# A nanobody against the arsenate reductase ArsC

An arginine on a helix of ArsC, the arsenate reductase of a Blastocatellia bacterium, sat at the centre of the site we will look at today. Every structure and every effect on binding that I describe was predicted by computation, and none was measured.

The target sequence: MMKTILFACVENACRSPMAEAWARYLGGERVSAWSAGSHPSAEVNPQARLVMRERGIELADATPKRFEALPELTWDVVVTMGCGDECPWIPARRHVAWGIPDPKGQSLEVFRQVRGEIERRARELLKTLDST

The starting nanobody, numbered sequentially along its chain: QVQLQESGGGLVQPGGSLRLSCAASGLSISEYVMSWYRQAPGKERELVATTDSDGGDPQYADSVKGRFTISRDNAKNTVSLQMNSLKPEDTAVYYCNLLYYEDEKLYDYWGQGTQVTVSS

The two are predicted to dock like this:
């Protein structure tokens, strides 16, 4: 009963790596979580790594990547996180858009707020997958 | 030159307690994430406990919840790990870690480790 989730944003450096990590942490073996970006950065944002470490979650192996680098999976859910027209449409059983502001260039407190909102939405999303 | 020095390790019987301490020099630990990691023989290093940058919401690995307590003393520039109800599975080298963010870069500083052995 493993569910596959893709989190997509522009750079795959702030929101989508945090969402991937939260989904993996909260879902465990029930979830195969991935992330990608339309214009990936060279690395995951250091502030995103720091605030996730504050919650005991490491982003050590997270590397921003294009959608072409993803495995050939059938997606249960694709979650877009502020990429608008720049994200390709990817076949999935369900598409969700999270209106979470981009924290890039903002304070650590903004990153902490975004981390918390992503956690809340990931918990809600996972509950819906368990019922289906 | 940032240095972290662990102390308080040793040999203890199952069910016993130890208190590890990590003294930092060359950098004030105020506002920074401090963590304890451990590495058992033949295993990967694992995160055991973390304070956040303000010290108000510590996080623990599931295997140590309820038994271990991380605390920090910013005035003494130390972080401690109180380990109670020790089990043979807790046998490892314990490392102190400081995560420092400046100029858009992260820095991990590590101590040399202190051995904890739980054996009857």
């Amino acid at each position: 009963m493993m569910k596959t989730i893709l989190f997509a944003c522009v750079e795959n450096a702030c929101r989508s790596p945090m969402a991937e990590a939260w989904a993996r942490y909260l879902g465990g073996e029930r979830v195969s979580a991935w992330s990608a970006g339309s214009h990936p950065s060279a690395e995951v944002n250091p502030q995103a790594r720091l605030v996730m470490r504050e919650r005991g979650i490491e982003l050590a192996d997270a590397t921003p990547k294009r959608f072409e680098a993803l495995p050939e999976l059938t997606w249960d859910v694709v979650v877009t996180m502020g990429c608008g027209d720049e994200c390709p449409w990817i076949p999935a059983r369900r598409h969700v858009a999270w209106g979470i502001p981009d924290p890039k260039g903002q304070s650590l407190e903004v990153f902490r707020q975004v981390r918390g909102e992503i956690e809340r939405r990931a918990r809600e999303l996972l509950k819906t997958l368990d019922s289906t | 030159q940032v240095q972290l020095q662990e102390s308080g390790g040793g040999l203890v019987q199952p069910g016993g307690s130890l208190r590890l301490s990590c003294a930092a020099s060359g950098l004030s630990i105020s506002e920074y994430v401090m963590s304890w990691y451990r590495q058992a023989p033949g295993k990967e290093r694992e995160l055991v406990a973390t304070t956040d940058s303000d010290g108000g919401d510590p996080q623990y690995a599931d295997s140590v919840k309820g038994r271990f307590t991380i605390s920090r003393d910013n005035a003494k520039n130390t972080v401690s790990l109180q380990m109670n109800s020790l089990k043979p599975e807790d046998t490892a080298v314990y490392y102190c870690n400081l995560l420092y963010y400046e100029d858009e870069k992260l820095y991990d500083y590590w101590g040399q480790g202190t051995q904890v052995t739980v054996s009857s």

That arginine was the target's R53. The binder surrounded it with Y37 from the framework and N97, L99 and D108 from CDR3. To one side, CDR2 met the target's E54 and R55; to the other, CDR3 lay against P46, Q47, R49 and L50. Each mutant was made from the running best and compared with it, and substitutions always refer to the binder.

## Around the central arginine

We began with S53V+L99N. The binder's S53 in CDR2 had hydrogen-bonded to target E54 and R112, while L99 rested against target R53. The pair was predicted to reduce affinity sharply. No reliable pose emerged. Valine lacks serine's hydroxyl and asparagine is a polar stand-in for leucine, so either could have been responsible.

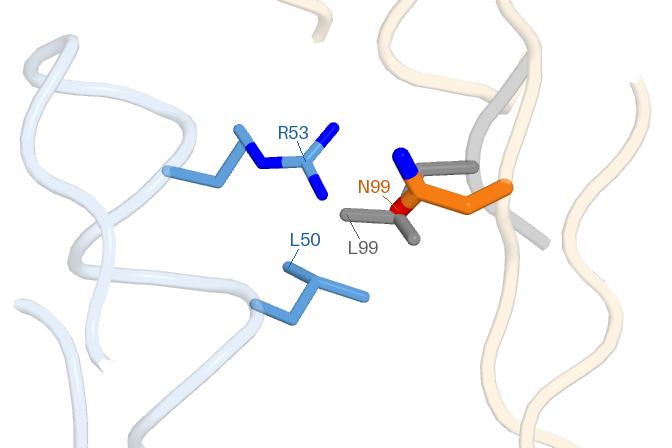
L99N laid onto the earlier design's pose near target L50 and R53, with the old side chain gray, the new one orange and target residues blue. Dashes in these pictures mark polar contacts in a single prediction; the text goes by what most predictions agree on, which may be fewer bonds.

Next came S35G+S53H. S35 in CDR1 had only grazed target R53, and S53 had its bonds to E54 and R112. These changes had essentially no effect on predicted binding. Glycine made no lasting contact, histidine kept a hydrogen bond to R112, and binder V33 settled against E54. Serine therefore seemed replaceable at binder position 53, but we kept the starting design.

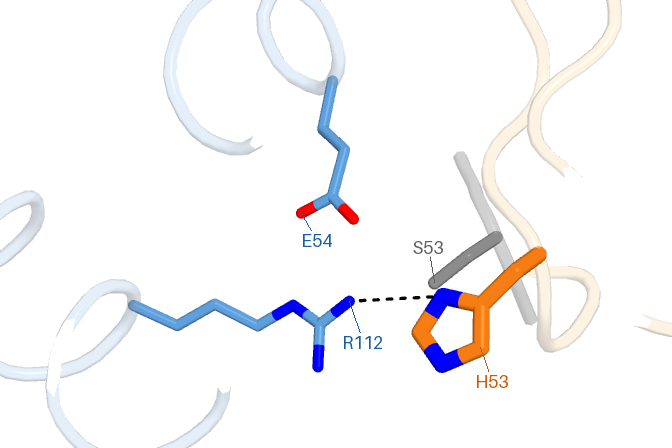
S53H with target E54 and R112.

## CDR3 and the target helix

E104W+L106W altered CDR3, where E104 had brushed target P46 and L106 had leaned on R49 and L50. Computationally, this mutant bound far less favorably than the running best. It could not be placed with confidence. Tryptophan may have been too bulky beside the helix, although we cannot separate the two substitutions.

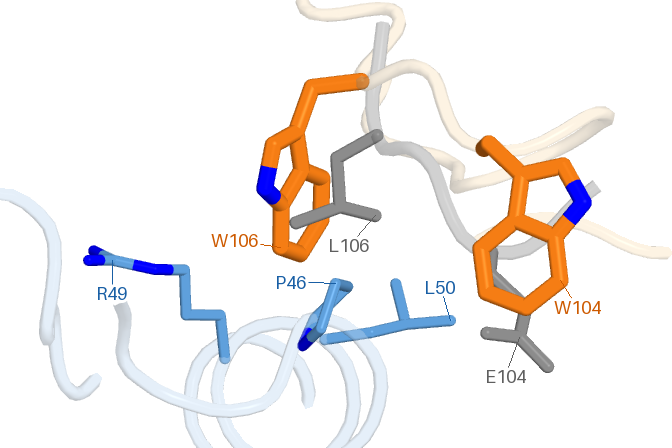
L106W and E104W with target P46, R49 and L50.

D52A+L106D changed the same leucine, along with D52 in CDR2, which had sat against target E54. The predicted affinity fell steeply, and the pose became uncertain. An aspartate near target R49 might sound attractive, but leucine had covered nonpolar surface that a short, charged side chain probably could not. The alanine may also have contributed.

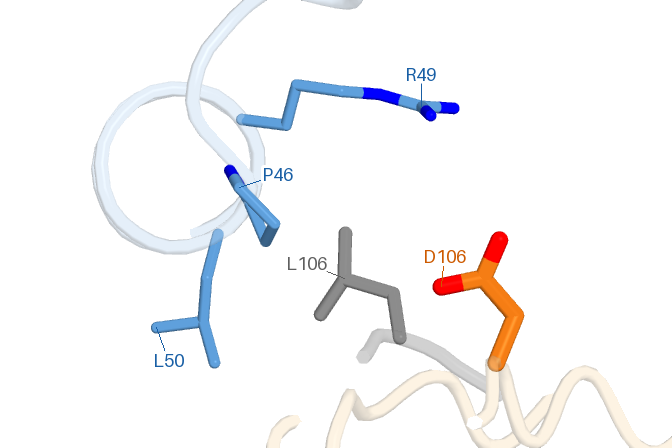
L106D laid onto the earlier design's pose, with target P46, R49 and L50.

L99Y+L106Y replaced the CDR3 leucines that touched target R53 and the R49–L50 patch, respectively. In the model, this greatly weakened binding. With no dependable complex to inspect, I can only suggest that rigid rings fitted poorly where branched side chains had been.

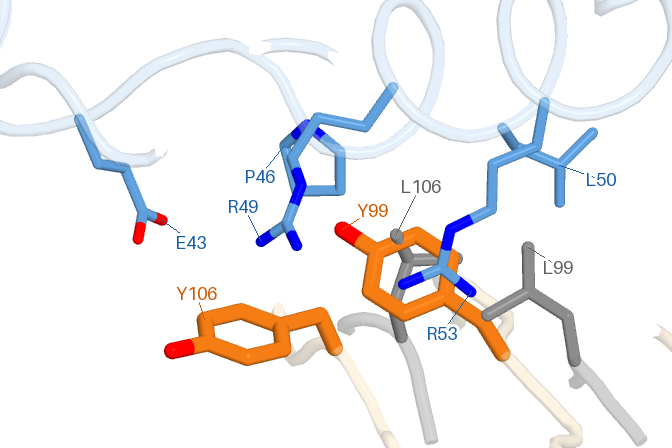
L99Y and L106Y with target E43, P46, R49, L50 and R53.

## CDR2 and the end of the helix

D57W stood alone, replacing a CDR2 aspartate that formed a salt bridge with target R55. Computationally, the binder carrying it bound less favorably than the running best. Its pose was unresolved. The cost could have come from removing the charge, from adding a large ring, or from both.

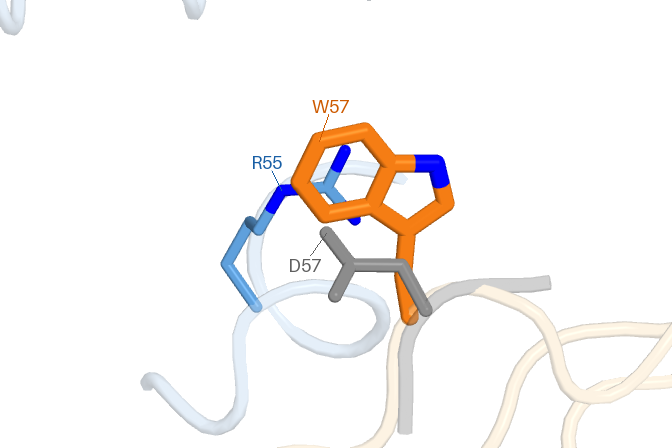
D57W with target R55.

G56D+E102S changed a CDR2 glycine and a CDR3 glutamate, neither in regular contact with the target. These substitutions were predicted to enhance affinity. The new residues made no regular contact either, so the contacts do not explain the gain. This mutant became the running best, and both substitutions were carried forward.

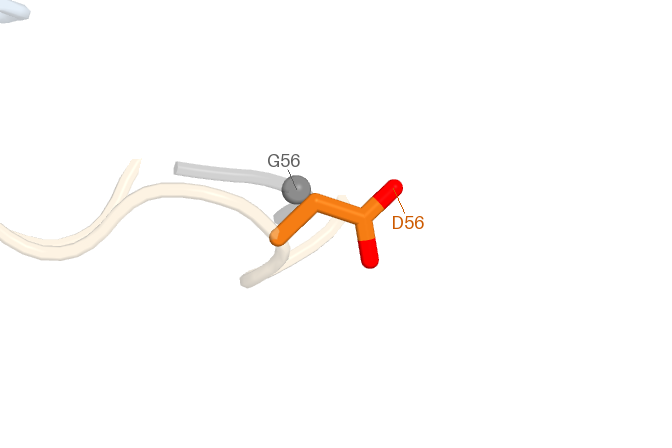
G56D, with no target residue close enough to be drawn.

## The CDR3 leucines

L106F changed only the leucine that now lay against target P46, R49 and L50. It weakened predicted binding severely and left no trustworthy pose. Here we could assign the effect to one position. Phenylalanine is hydrophobic too, so this patch apparently required leucine's size and shape as well as its nonpolar character.

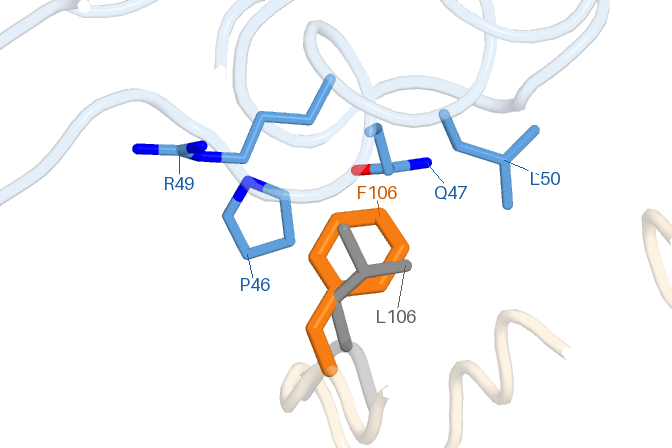
L106F with target P46, Q47, R49 and L50.

In Q59G+L99F, the CDR2 glutamine had contacted target R55 and G56, and the leucine had contacted L50 and R53. The computed binding was much poorer than that of the running best, with no settled arrangement of the two proteins. Glycine removed a packing side chain while phenylalanine enlarged one, and either might have spoiled the fit.

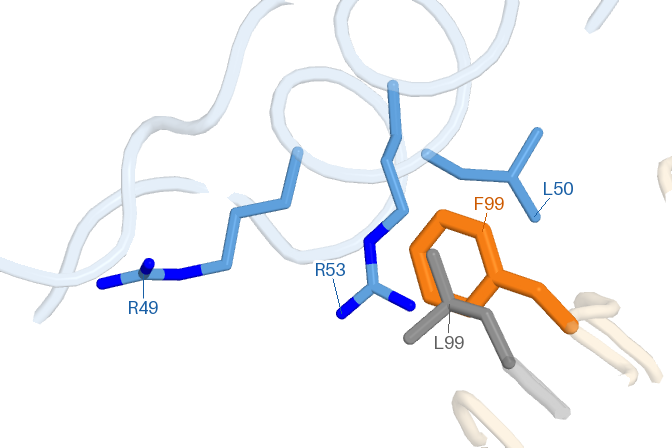
L99F with target R49, L50 and R53.

## Residues facing away from the target

M34V changed a CDR1 methionine with no persistent target contact. The substitution was predicted to enhance affinity greatly. Valine also stayed off the target, but its neighbour S35 gained a hydrogen bond to target R53, while the salt bridges from binder D57 to R55 and from D108 to R53 disappeared. Position 34 usually points into a nanobody's core, so valine may have shifted how the adjacent residues were presented. Those salt bridges were apparently dispensable, and M34V joined the running best.

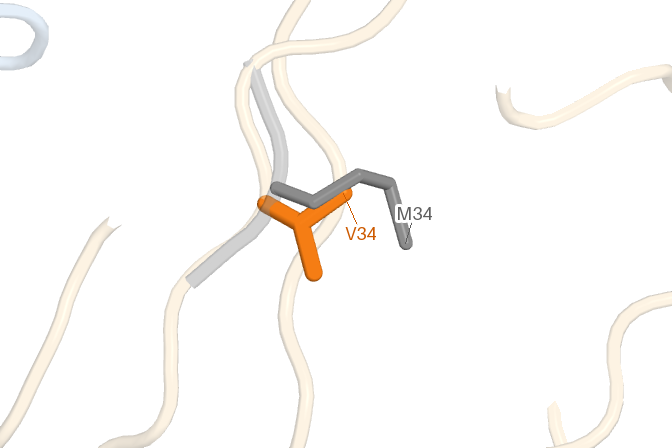
M34V, with no target residue near enough to be shown.

K105R exchanged a CDR3 lysine that did not engage the target. It left predicted binding about the same. Arginine did not engage it either, and binder Y101 lost its contact with target L50 at no evident cost. That fitted a conservative swap at an exposed position, and we kept the lysine.

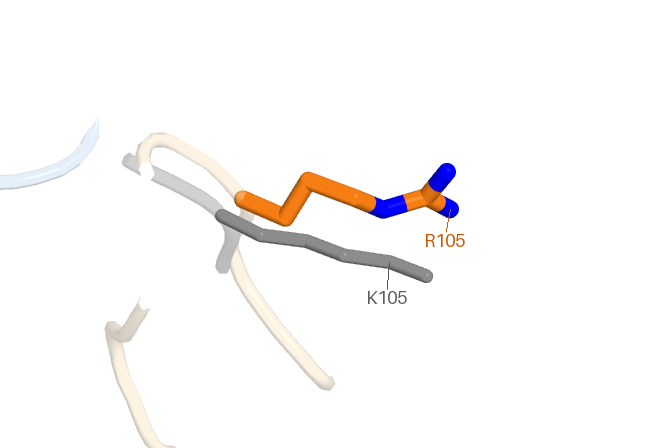
K105R, with no target residue close enough to be drawn.

## Polar and aromatic contacts across the site

N97W+Y101T returned us to the contacting part of CDR3. N97 had hydrogen-bonded to target R53, and Y101 had spread over P46, Q47, L50 and L108. Computationally, the mutant bound far worse than the running best. No convincing pose was found. Tryptophan could have crowded the arginine, and threonine was probably too small to cover the tyrosine's patch.

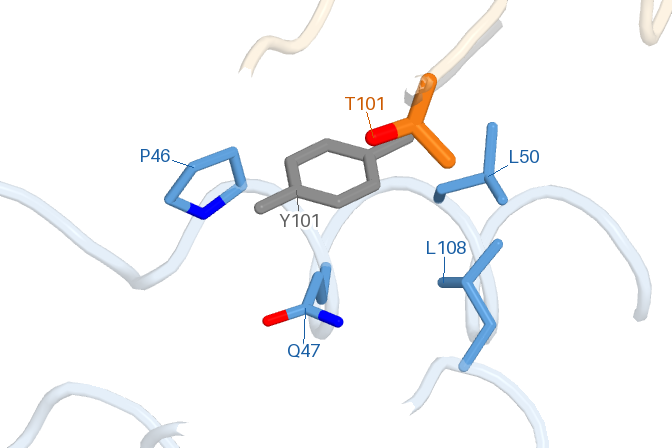
Y101T laid onto the earlier design's pose, with target P46, Q47, L50 and L108.

S35W+Q59W replaced the serine bonded to target R53 and the glutamine resting on R55 and G56. The substitutions were predicted to cut affinity drastically. The model gave no firm placement, perhaps because one or both rings exceeded the available room.

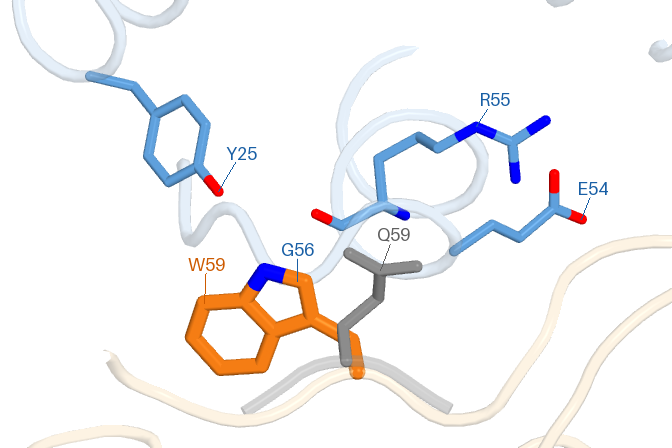
Q59W laid onto the earlier design's pose, with target Y25, E54, R55 and G56.

S35N+L106R changed that serine again, together with the leucine touching target P46 and R49. This strongly weakened modelled binding, and the pose was again unreliable. Arginine would have brought positive charge up to R49, and leucine had already proved hard to replace. We therefore learned little about asparagine at position 35.

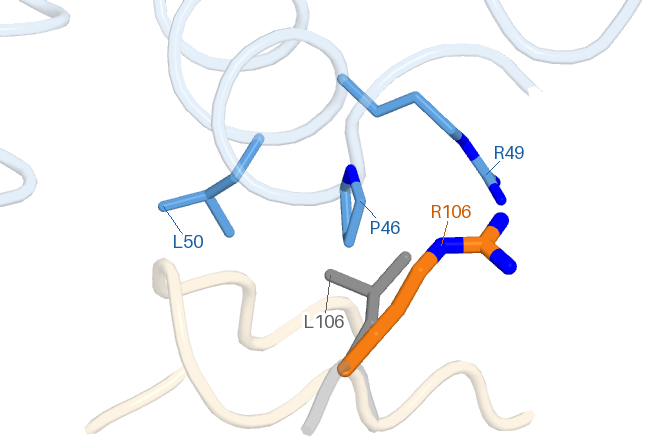
L106R laid onto the earlier design's pose, with target P46, R49 and L50.

## CDR1 and CDR2 beside the arginine

V33H changed a CDR1 valine that only skimmed target L50, R53 and E54. In the computation, this binder compared very unfavorably with the running best and had no well-defined pose. The larger, polar ring probably did not fit. A lightly contacting residue can still occupy a tight space.

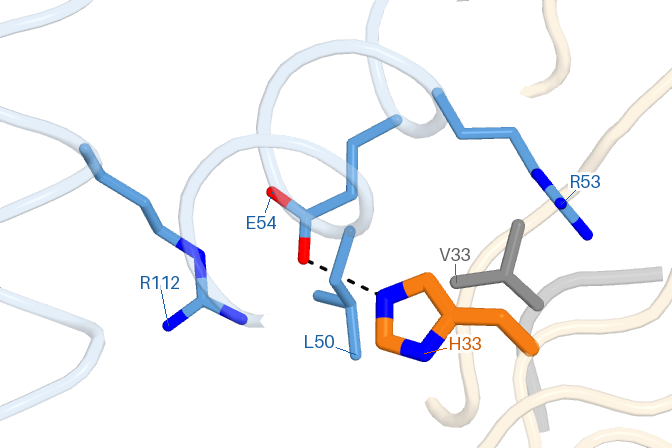
V33H with target L50, R53, E54 and R112.

D52I+S53P altered adjacent CDR2 residues that by now had no stable target contact. The pair was predicted to enhance affinity. I52 packed against target E54, while P53 stayed clear of the target. Isoleucine may have helped by replacing a negative charge near the glutamate with nonpolar surface, and proline may have stiffened the loop, but neither was tested alone. Both entered the running best.

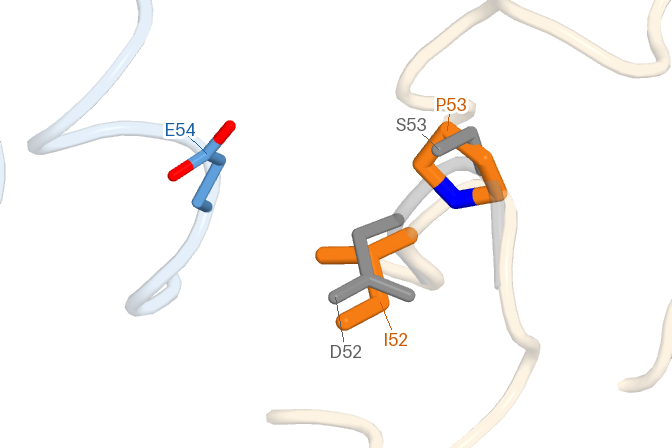
D52I and S53P with target E54.

S35W+D108Q replaced the serine hydrogen-bonded to target R53 and the CDR3 aspartate, which now formed a salt bridge with R49. It weakened predicted binding by a wide margin and produced no credible pose. Crowding at position 35 would fit both mutants with tryptophan there, though losing the aspartate's charge could also have mattered.

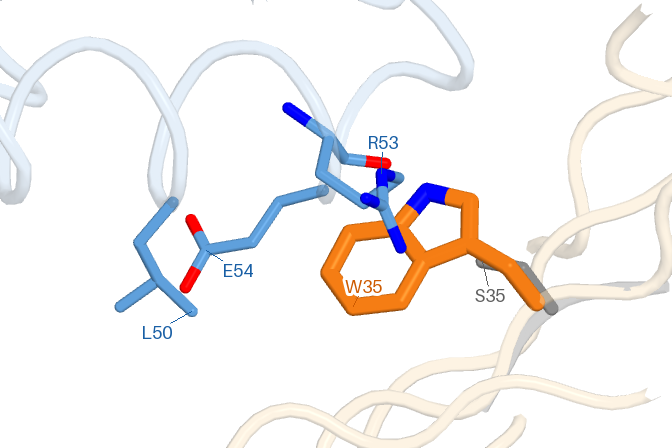
S35W laid onto the earlier design's pose, with target L50, R53 and E54.

## The whole interface

The best design overall carried M34V+D52I+S53P+G56D+E102S. It was predicted to bind far better than the starting nanobody, with a confidently modelled interface.

Its sequence: QVQLQESGGGLVQPGGSLRLSCAASGLSISEYVVSWYRQAPGKERELVATTIPDGDDPQYADSVKGRFTISRDNAKNTVSLQMNSLKPEDTAVYYCNLLYYSDEKLYDYWGQGTQVTVSS

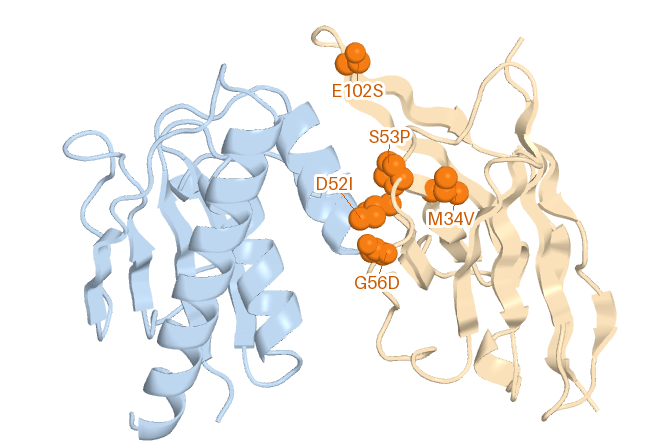
The final complex, with the target pale blue, the binder pale orange and the side chains that differ from the start as orange spheres.

So what did this target want? Above all, the predictions favored a close-fitting cradle for its R53: hydrogen bonds from binder S35, Y37 and N97, with packing from V33, L47, T50 and L99. Y37 also bonded to target E58.

Along the helix, they favored leucines at binder positions 99 and 106, the broad ring of Y101 over target P46, Q47 and L108, and the acidic D108 opposite R49. In CDR2, the favored arrangement put nonpolar I52 against target E54, with proline next door and Q59 on R55 and G56. Away from the target, valine at binder position 34 gave the clearest predicted gain. Binder E44 remained close to the like-charged target D61, an untested feature.

The predictions argued against added bulk on the contact face, most directly histidine at binder position 33, tryptophan at 57 and phenylalanine at 106. Mutants with tryptophan at 35, rings or asparagine at 99, or charge at 106 also fared badly, although always alongside a second substitution. What the predictions favored was keeping the snug contacts around the arginine and adjusting the residues behind and beside them.